# Minibinder design review: an exported protein from Burkholderiales

Target, an exported protein from Burkholderiales: MKKSTAALSIALVLSLPAYAANNIGQCVYPKTKVGSNGNLVFKHPIYVLDAPNATAPKRALTTFAAFTVKAEAPGGFVKLVTVPNYDLPNPDSVAGKVIGWAKLSDFDFQELRNCN

Starting binder: NPPTFPELWKASGKRGRAIIYALQKLLIDNKYKREMREIGVSKNEVVALAFERFLSELGPDEDLPVPSDEEVMAVIDEVLEEMRREKQQ

Backbone model:
């Protein structure tokens, strides 16, 4: 907060954006739609790539779960990291694993932004 | 005896289905997953009770607006608090 000062009501925009304006550290979830029985399903197939470019080796995302954004790259790519899984006896056992790069446009931000 | 997800969804109009979708999307957040695990309740139990609460408090009329995500979260929190109290014998 803070930087630009006095002329707040005039909507002065200098440079932004702290972490609130970028995606690193944010919690994302695959875009969904409702399946025939009312359950959430992937809206579109999602691919995870070994590098942040379209020609990198890729694999389909099969995990219907949230991820933390670890890094960003040109072309709308984000590096995804696994989060705790509260369906497991030890939720933290699967957390913190980099799964690869994906298009941010395939994801929505979690409303509460809680990946822990 | 609470209805299952497919039963709720099939029985609902456009507004009800939007509410059910919002409930499902919000309950995948780890904040709520931790709370449900701590209390010992399932996502389906929470959705069913919260949906019933919406219809009773805000009315079942399909012409009414879809509640905001903030309003949906408030009902989820209320339901979880009630469930927690019931488990605390």
């Amino acid at each position: 907060m803070k930087k630009s000062t006095a002329a707040l009501s005039i909507a002065l925009v200098l440079s932004l954006p702290a972490y609130a304006a970028n995606n690193i550290g944010q919690c994302v979830y695959p875009k969904t739609k409702v399946g025939s029985n009312g359950n959430l399903v992937f809206k579109h197939p999602i691919y995870v790539l070994d590098a942040p470019n379209a020609t990198a080796p890729k694999r389909a995302l099969t995990t219907f779960a949230a991820f933390t954004v670890k890094a960003e790259a040109p072309g709308g790519f984000v590096k995804l990291v696994t989060v705790p899984n509260y369906d497991l006896p030890n939720p933290d056992s699967v957390a913190g694993k980099v799964i690869g790069w994906a298009k941010l446009s395939d994801f929505d931000f979690q409303e509460l932004r809680n990946c822990n | 005896n609470p209805p299952t997800f497919p039963e709720l969804w099939k029985a609902s109009g456009k507004r009800g289905r939007a509410i059910i979708y919002a409930l499902q999307k919000l309950l995948i957040d780890n904040k709520y997953k931790r709370e449900m695990r701590e209390i010992g309740v399932s996502k389906n139990e929470v959705v069913a009770l919260a949906f019933e609460r919406f219809l009773s408090e805000l009315g079942p009329d399909e012409d009414l607006p879809v509640p905001s995500d903030e309003e949906v979260m408030a009902v989820i929190d209320e339901v979880l608090e009630e469930m927690r109290r019931e488990k605390q014998q």

All structures and outcomes here were predicted by computation, not measured in an assay.

## The start of binder helix 3 and the contacts of helices 1 and 2

Asn30Gln + Lys31Asp in the binder reduced predicted binding, so the starting design remained the incumbent. Asn30, at the start of helix 3, had hydrogen-bonded to the backbone of target Pro84 and Cys115, whereas the longer glutamine bonded to that of Tyr86. Asp31 formed a salt bridge with target Arg113 but gave up the lysine's contacts with Leu112 and Asn114. Nearby binder residues also lost touch with target Glu111 and Leu112. That loosening may have outweighed the new charge pair, though neither mutation could be blamed alone.

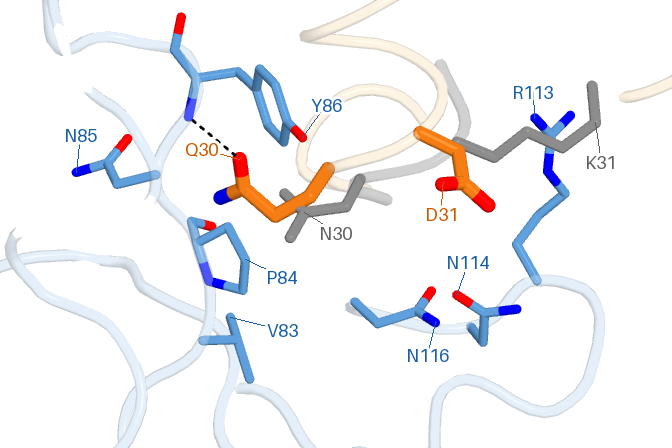
Asn30Gln + Lys31Asp near target Pro84, Tyr86 and Arg113, with old side chains in gray, new ones in orange and target residues in blue. Only one of the repeated predictions is pictured each time, with dashes for its possible hydrogen bonds; the text follows the consensus of the predictions, so the two can differ.

Phe5Ile + Ile28Leu improved predicted binding and became the incumbent. In helix 1, Phe5 had only grazed target Asn37 and Asn39, while the smaller isoleucine settled against Gly38. In helix 2, Leu28 kept the contact with target Tyr29, added Leu40 and made a backbone hydrogen bond to Gln110. Both positions stayed hydrophobic, which suggested a better fit of shape at one or both.

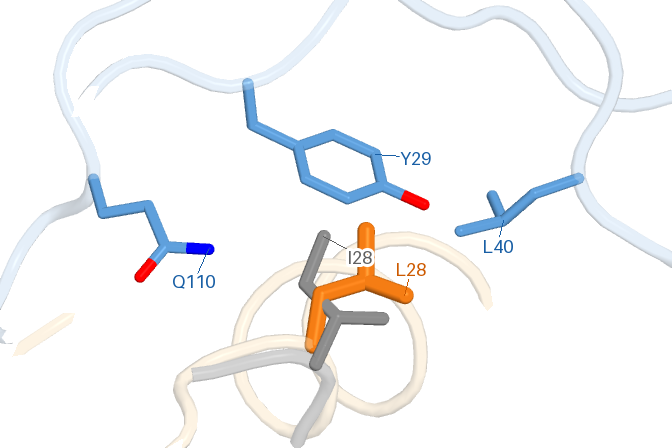
Ile28Leu beside target Tyr29, Leu40 and Gln110.

Tyr21Ile + Gln24Phe was expected to hurt binding severely and was dropped. Tyr21 had hydrogen-bonded to target Thr32 and lain against target Lys33, Val34 and Leu40. Gln24, also in helix 2, had bonded to the backbone of target Gly38 and touched Leu40. The variant could not be placed reliably on the target, so there were no new contacts to interpret.

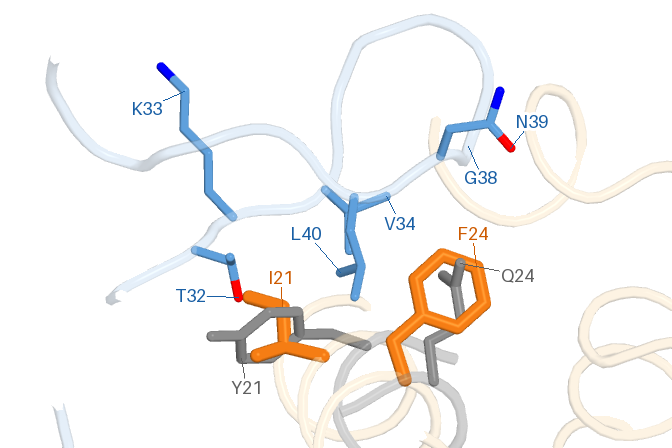
Tyr21Ile + Gln24Phe with target Thr32, Val34, Gly38 and Leu40.

With Trp9Ser + Asn30Tyr, predicted binding fell and the incumbent stood. The broad ring of Trp9 in helix 1 had covered target Val34, Asn37 and Gly38, but serine scarcely reached the latter two. Tyr30 spread onto target Val83 and gained a backbone hydrogen bond to Gln110, while losing the asparagine's bonds to Pro84 and Cys115. Either the missing ring or the missing amide could have caused the decline.

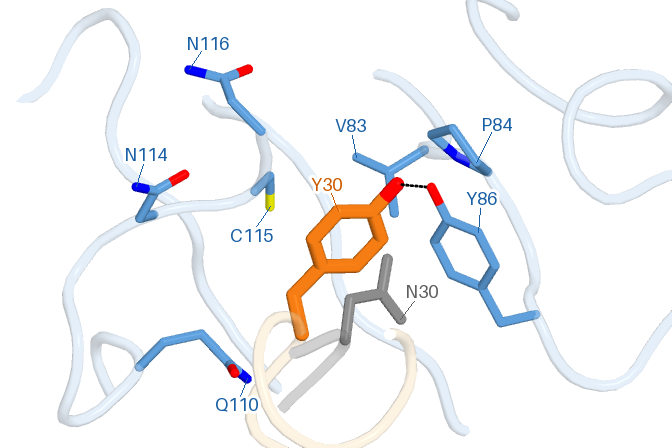
Asn30Tyr among target Val83, Pro84, Tyr86 and Cys115.

Tyr21Val was expected to help binding and was carried forward. Valine retained only the contact with target Val34. The hydrogen bonds to target Thr32 disappeared, as did a salt bridge between binder Lys25 and target Asp108, so the contacts did not explain the gain. The tyrosine was evidently dispensable, which cast suspicion on Gln24Phe in the earlier pair.

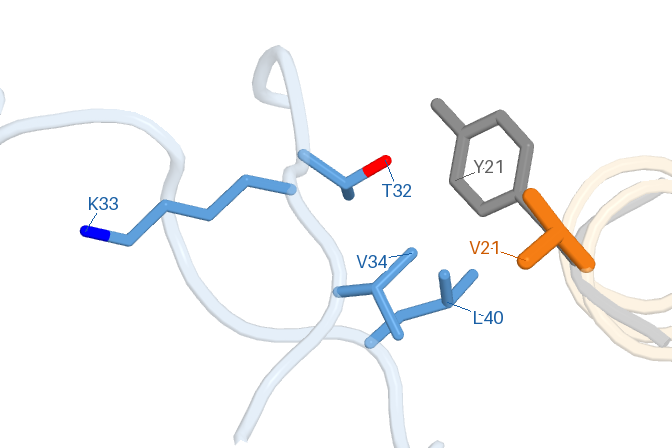
Tyr21Val facing target Thr32, Lys33, Val34 and Leu40.

Gln24Phe + Lys31Tyr sharply reduced predicted binding and was set aside. In the incumbent, Gln24 bonded to the backbone of target Gly38 and Lys31 rested on target Leu112, but the variant yielded no dependable bound arrangement. Gln24Phe was common to both variants that behaved this way. A plausible reading was that a bulky ring with no hydrogen-bonding group could not stand in for the amide.

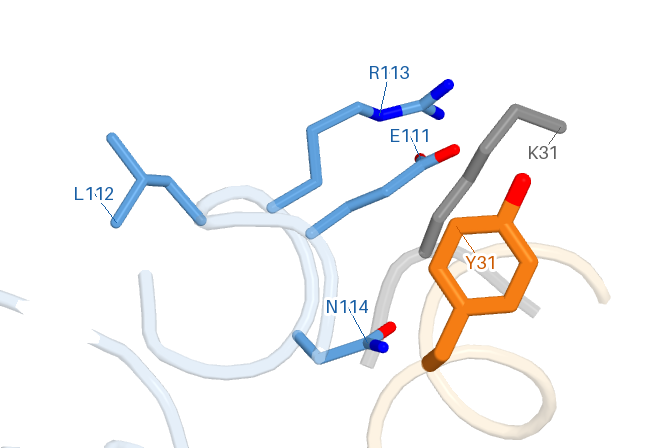
Lys31Tyr next to target Glu111, Leu112, Arg113 and Asn114.

## Binder helices 1 and 3 along the target's loops

Ile5Leu + Arg34Lys left predicted binding about the same and was not adopted. Leucine met target Gly38 and Asn39 just as isoleucine did in the incumbent. Lys34 in helix 3 still leaned on target Tyr86 but lacked the arginine's hydrogen bond to the backbone of Asn116. That bond at the end of the target chain appeared to matter little, unless the other mutation offset its loss.

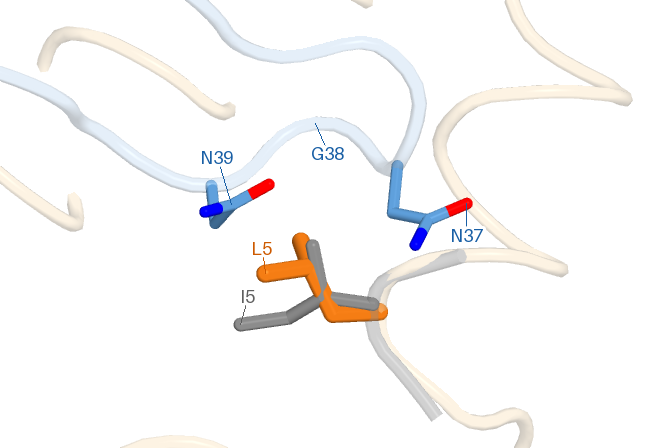
Ile5Leu alongside target Asn37, Gly38 and Asn39.

Lys31Arg made no appreciable difference to predicted binding, and lysine stayed. Both side chains lay against target Leu112. Each has a long carbon stem and a positive tip, which probably made them interchangeable beside this hydrophobic residue.

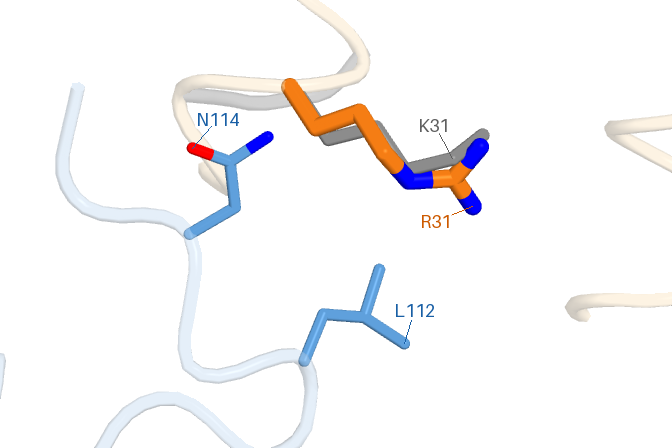
Lys31Arg with target Leu112 and Asn114.

After Arg37His, predicted binding was essentially unchanged, and the incumbent was retained. Arg37 in helix 3 had hydrogen-bonded to the backbone of target Tyr86, Leu88 and Pro89. The shorter histidine kept only the Leu88 bond but still sat against Tyr86 and Pro91, suggesting that this smaller set of interactions was enough.

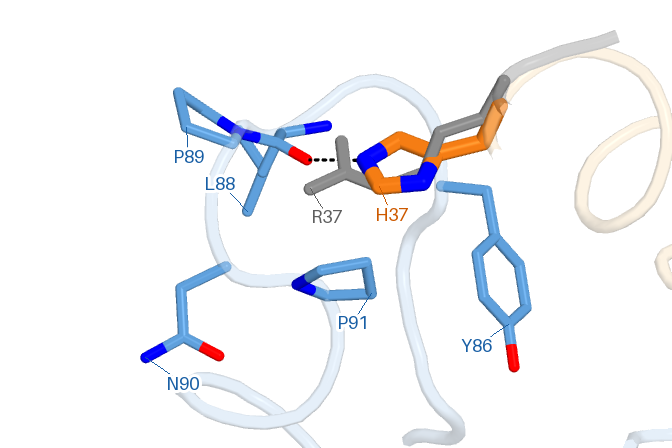
Arg37His near target Tyr86, Leu88, Pro89 and Pro91.

Trp9Thr + Asn30Met lowered predicted binding and was discarded. Thr9 touched target Gly38 but no longer Val34 or Asn37. Met30 reached further across the target, including Ala66 and Val83, and gained a backbone hydrogen bond to Gln110, yet lost the bonds to Pro84 and Cys115. As with Trp9Ser + Asn30Tyr, a small residue at 9 came with loss of the amide at 30, so their effects could not be separated.

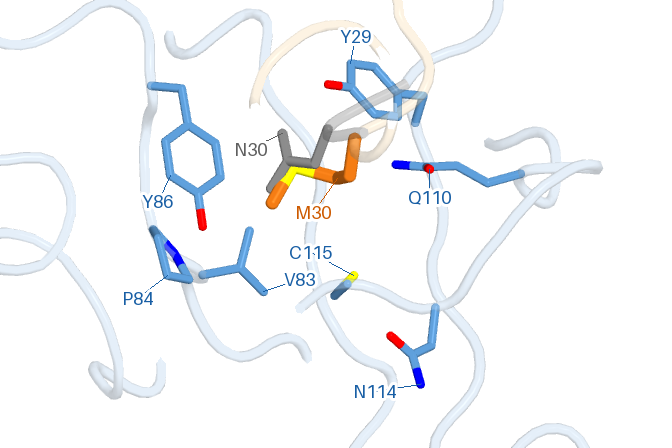
Asn30Met among target Val83, Pro84, Tyr86, Gln110 and Cys115.

Trp9His was roughly neutral for predicted binding, so tryptophan remained. Histidine gave up target Val34 but held on to Asn37 and Gly38. A smaller ring therefore seemed sufficient, perhaps because it still covered the part of this loop that serine and threonine had left partly bare.

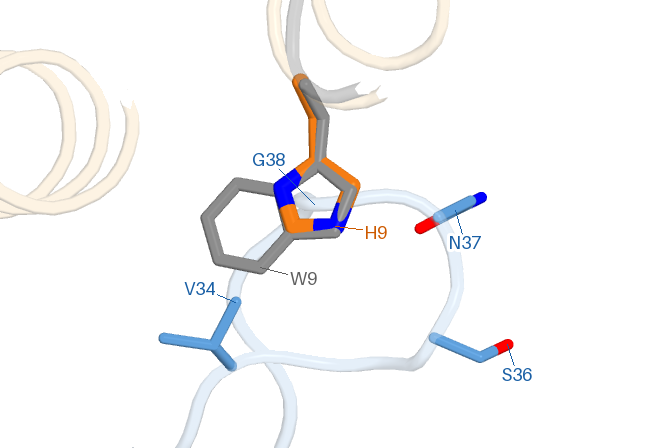
Trp9His beside target Val34, Ser36, Asn37 and Gly38.

Lys33Ile in the binder caused a large drop in predicted binding and was rejected. Both residues contacted target Tyr86. Elsewhere, binder Asn30 lost its hydrogen bond to the backbone of target Pro84, and binder Gln24 gained one to that of target Leu40. The β-branched isoleucine may have disturbed helix 3, or the positive charge may have been useful near target Asp87. The modest contact changes did not account for the size of the loss.

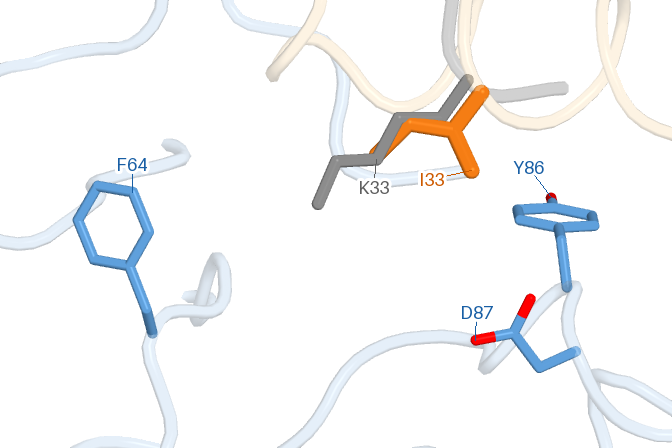
Lys33Ile with target Phe64, Tyr86 and Asp87.

Arg37His + Asn44Gln was expected neither to help nor to hurt, and neither mutation was kept. His37 again preserved the contacts with target Tyr86 and Pro91 and the bond to the Leu88 backbone. Position 44, in binder helix 4, had no consistent contact with the target as either residue.

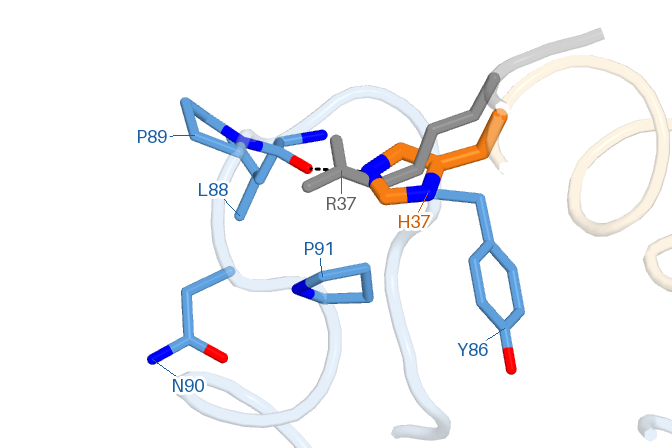
Arg37His against the target stretch that includes Tyr86, Leu88 and Pro91.

## Binder helix 2, the turn into helix 3 and flanking contacts

Gln24Trp + Asp29Ser greatly reduced predicted binding, leaving the incumbent in place. Trp24 lay against target Asn39 and Leu40 without the hydrogen bond to Gly38. Asp29, in the loop between helices 2 and 3, had touched target Gln110 and Leu112 and bonded to the Leu112 backbone, whereas serine made no lasting contact. Binder Ile5, Pro6 and Leu26 also lost contacts, so both regions appeared to loosen.

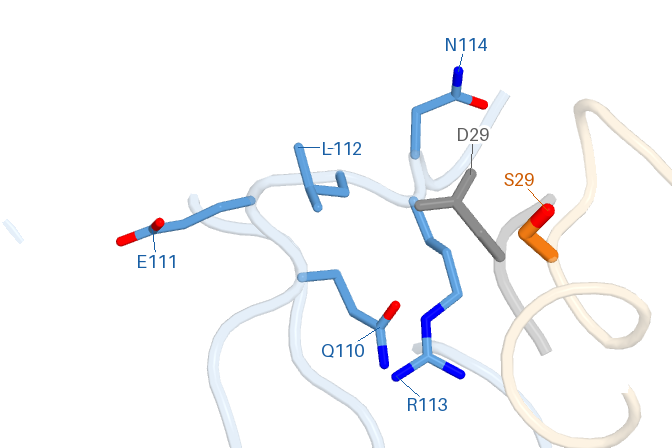
Asp29Ser near target Gln110, Glu111 and Leu112.

Pro6Phe + Leu28Met was expected to hurt binding and went no further. Phe6 touched target Asn37, as proline had. Met28 preserved the incumbent's contacts with target Tyr29 and Phe64 but lost the backbone hydrogen bond to Gln110, and binder Asp29 lost its bond to target Leu112. Leucine may have positioned this turn better, though removing the rigid proline from helix 1 could also have contributed.

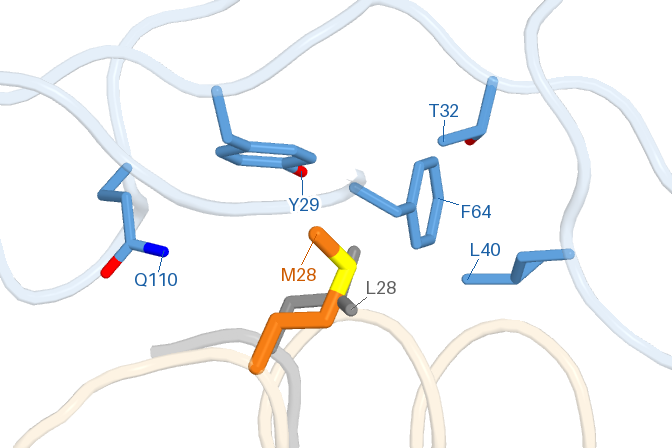
Leu28Met among target Tyr29, Leu40, Phe64 and Gln110.

Asn30Gln + Asp69Asn improved predicted binding and took over as the incumbent. Gln30 kept the hydrogen bond to the backbone of target Pro84 and lost the one to Cys115. It added contacts with target Ala66, Val83 and Asn114, plus a backbone bond to Gln110. In helix 5, Asp69 had sat close to the similarly negative target Glu111, which the neutral asparagine only brushed. Both a fuller fit and relief of repulsion were plausible causes. Gln30 had sat differently when paired with Lys31Asp, so its value may depend on its neighbors.

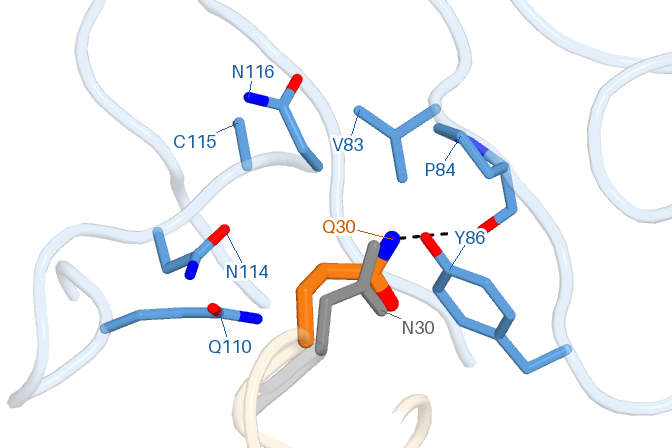
Asn30Gln with target Val83, Pro84, Tyr86, Gln110 and Cys115.

Lys31Phe + Arg37Trp left predicted binding about level and was not taken up. Phe31 matched the lysine's contacts with target Leu112 and Asn114. Trp37, like histidine before it, rested on target Tyr86 and Pro91 and kept only the Leu88 backbone bond. Neither position seemed to require a positive charge as long as those surfaces stayed covered.

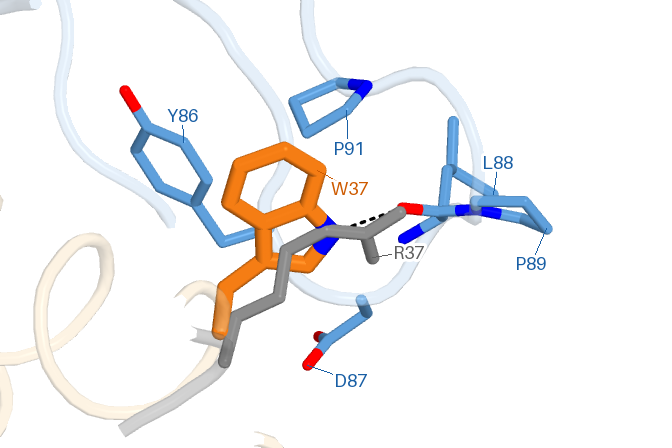
Arg37Trp beside target Tyr86, Leu88, Pro89 and Pro91.

With Pro6Glu + Gln24Val, predicted binding fell steeply, and the incumbent held. Glu6 maintained the contact with target Asn37. Val24 still touched target Leu40, but its side chain could not hydrogen-bond to Gly38, and binder Ile5 and Lys25 slipped off target Asn39 and Leu40, respectively. A small replacement at 24 had now accompanied a large loss, as the bulky ones had, pointing to the missing amide more than to size.

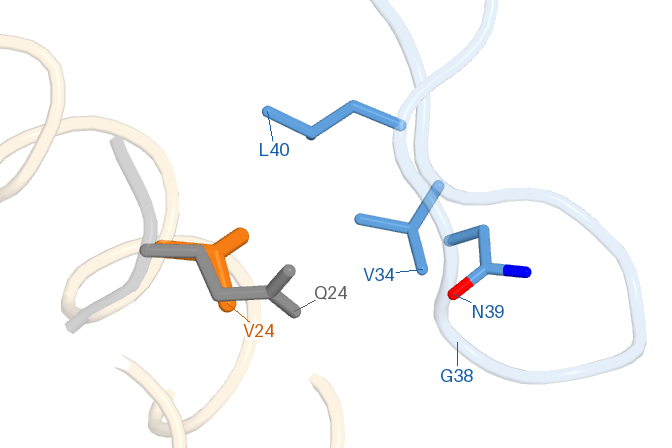
Gln24Val facing target Val34, Gly38, Asn39 and Leu40.

## The whole interface

The best design carried Phe5Ile + Tyr21Val + Ile28Leu + Asn30Gln + Asp69Asn. Its predicted binding was far better than that of the starting design, and its interface was modelled with confidence.

Final binder: NPPTIPELWKASGKRGRAIIVALQKLLLDQKYKREMREIGVSKNEVVALAFERFLSELGPDEDLPVPSNEEVMAVIDEVLEEMRREKQQ

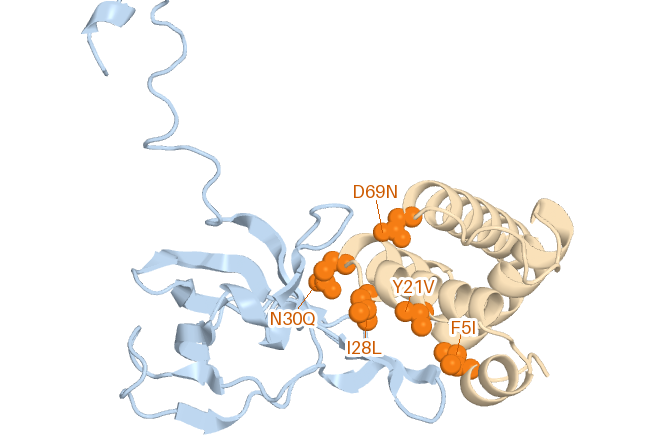
The whole final complex, with the target in pale blue, the binder in pale orange and side chains that differ from the start as orange spheres.

Along the target segment from Val34 to Leu40, the predictions favored glutamine at binder position 24, bonded to the backbone of target Gly38. Every variant that replaced it fared far worse, although each carried a second mutation. Around it they favored an aliphatic residue at binder position 5, a ring such as tryptophan or histidine at 9, and valine over tyrosine at 21.

Against target Val83 to Tyr86 and Gln110 to Cys115, they favored binder Leu28 and Asp29 with their backbone-mediated bonds, an amide at 30 able to bond to target Pro84, and lysine at 33. The best design also had a neutral residue at 69, opposite target Glu111. Binder positions 31 and 37 were permissive, accepting long basic or aromatic side chains that covered target Leu112 and Tyr86, respectively.

The clearest single mutation to avoid was Lys33Ile. On the evidence of paired mutations, the predictions also disfavored hydrophobic residues at binder position 24, small ones at 9, methionine at 28, serine at 29, tyrosine or methionine at 30, and aspartate at 31.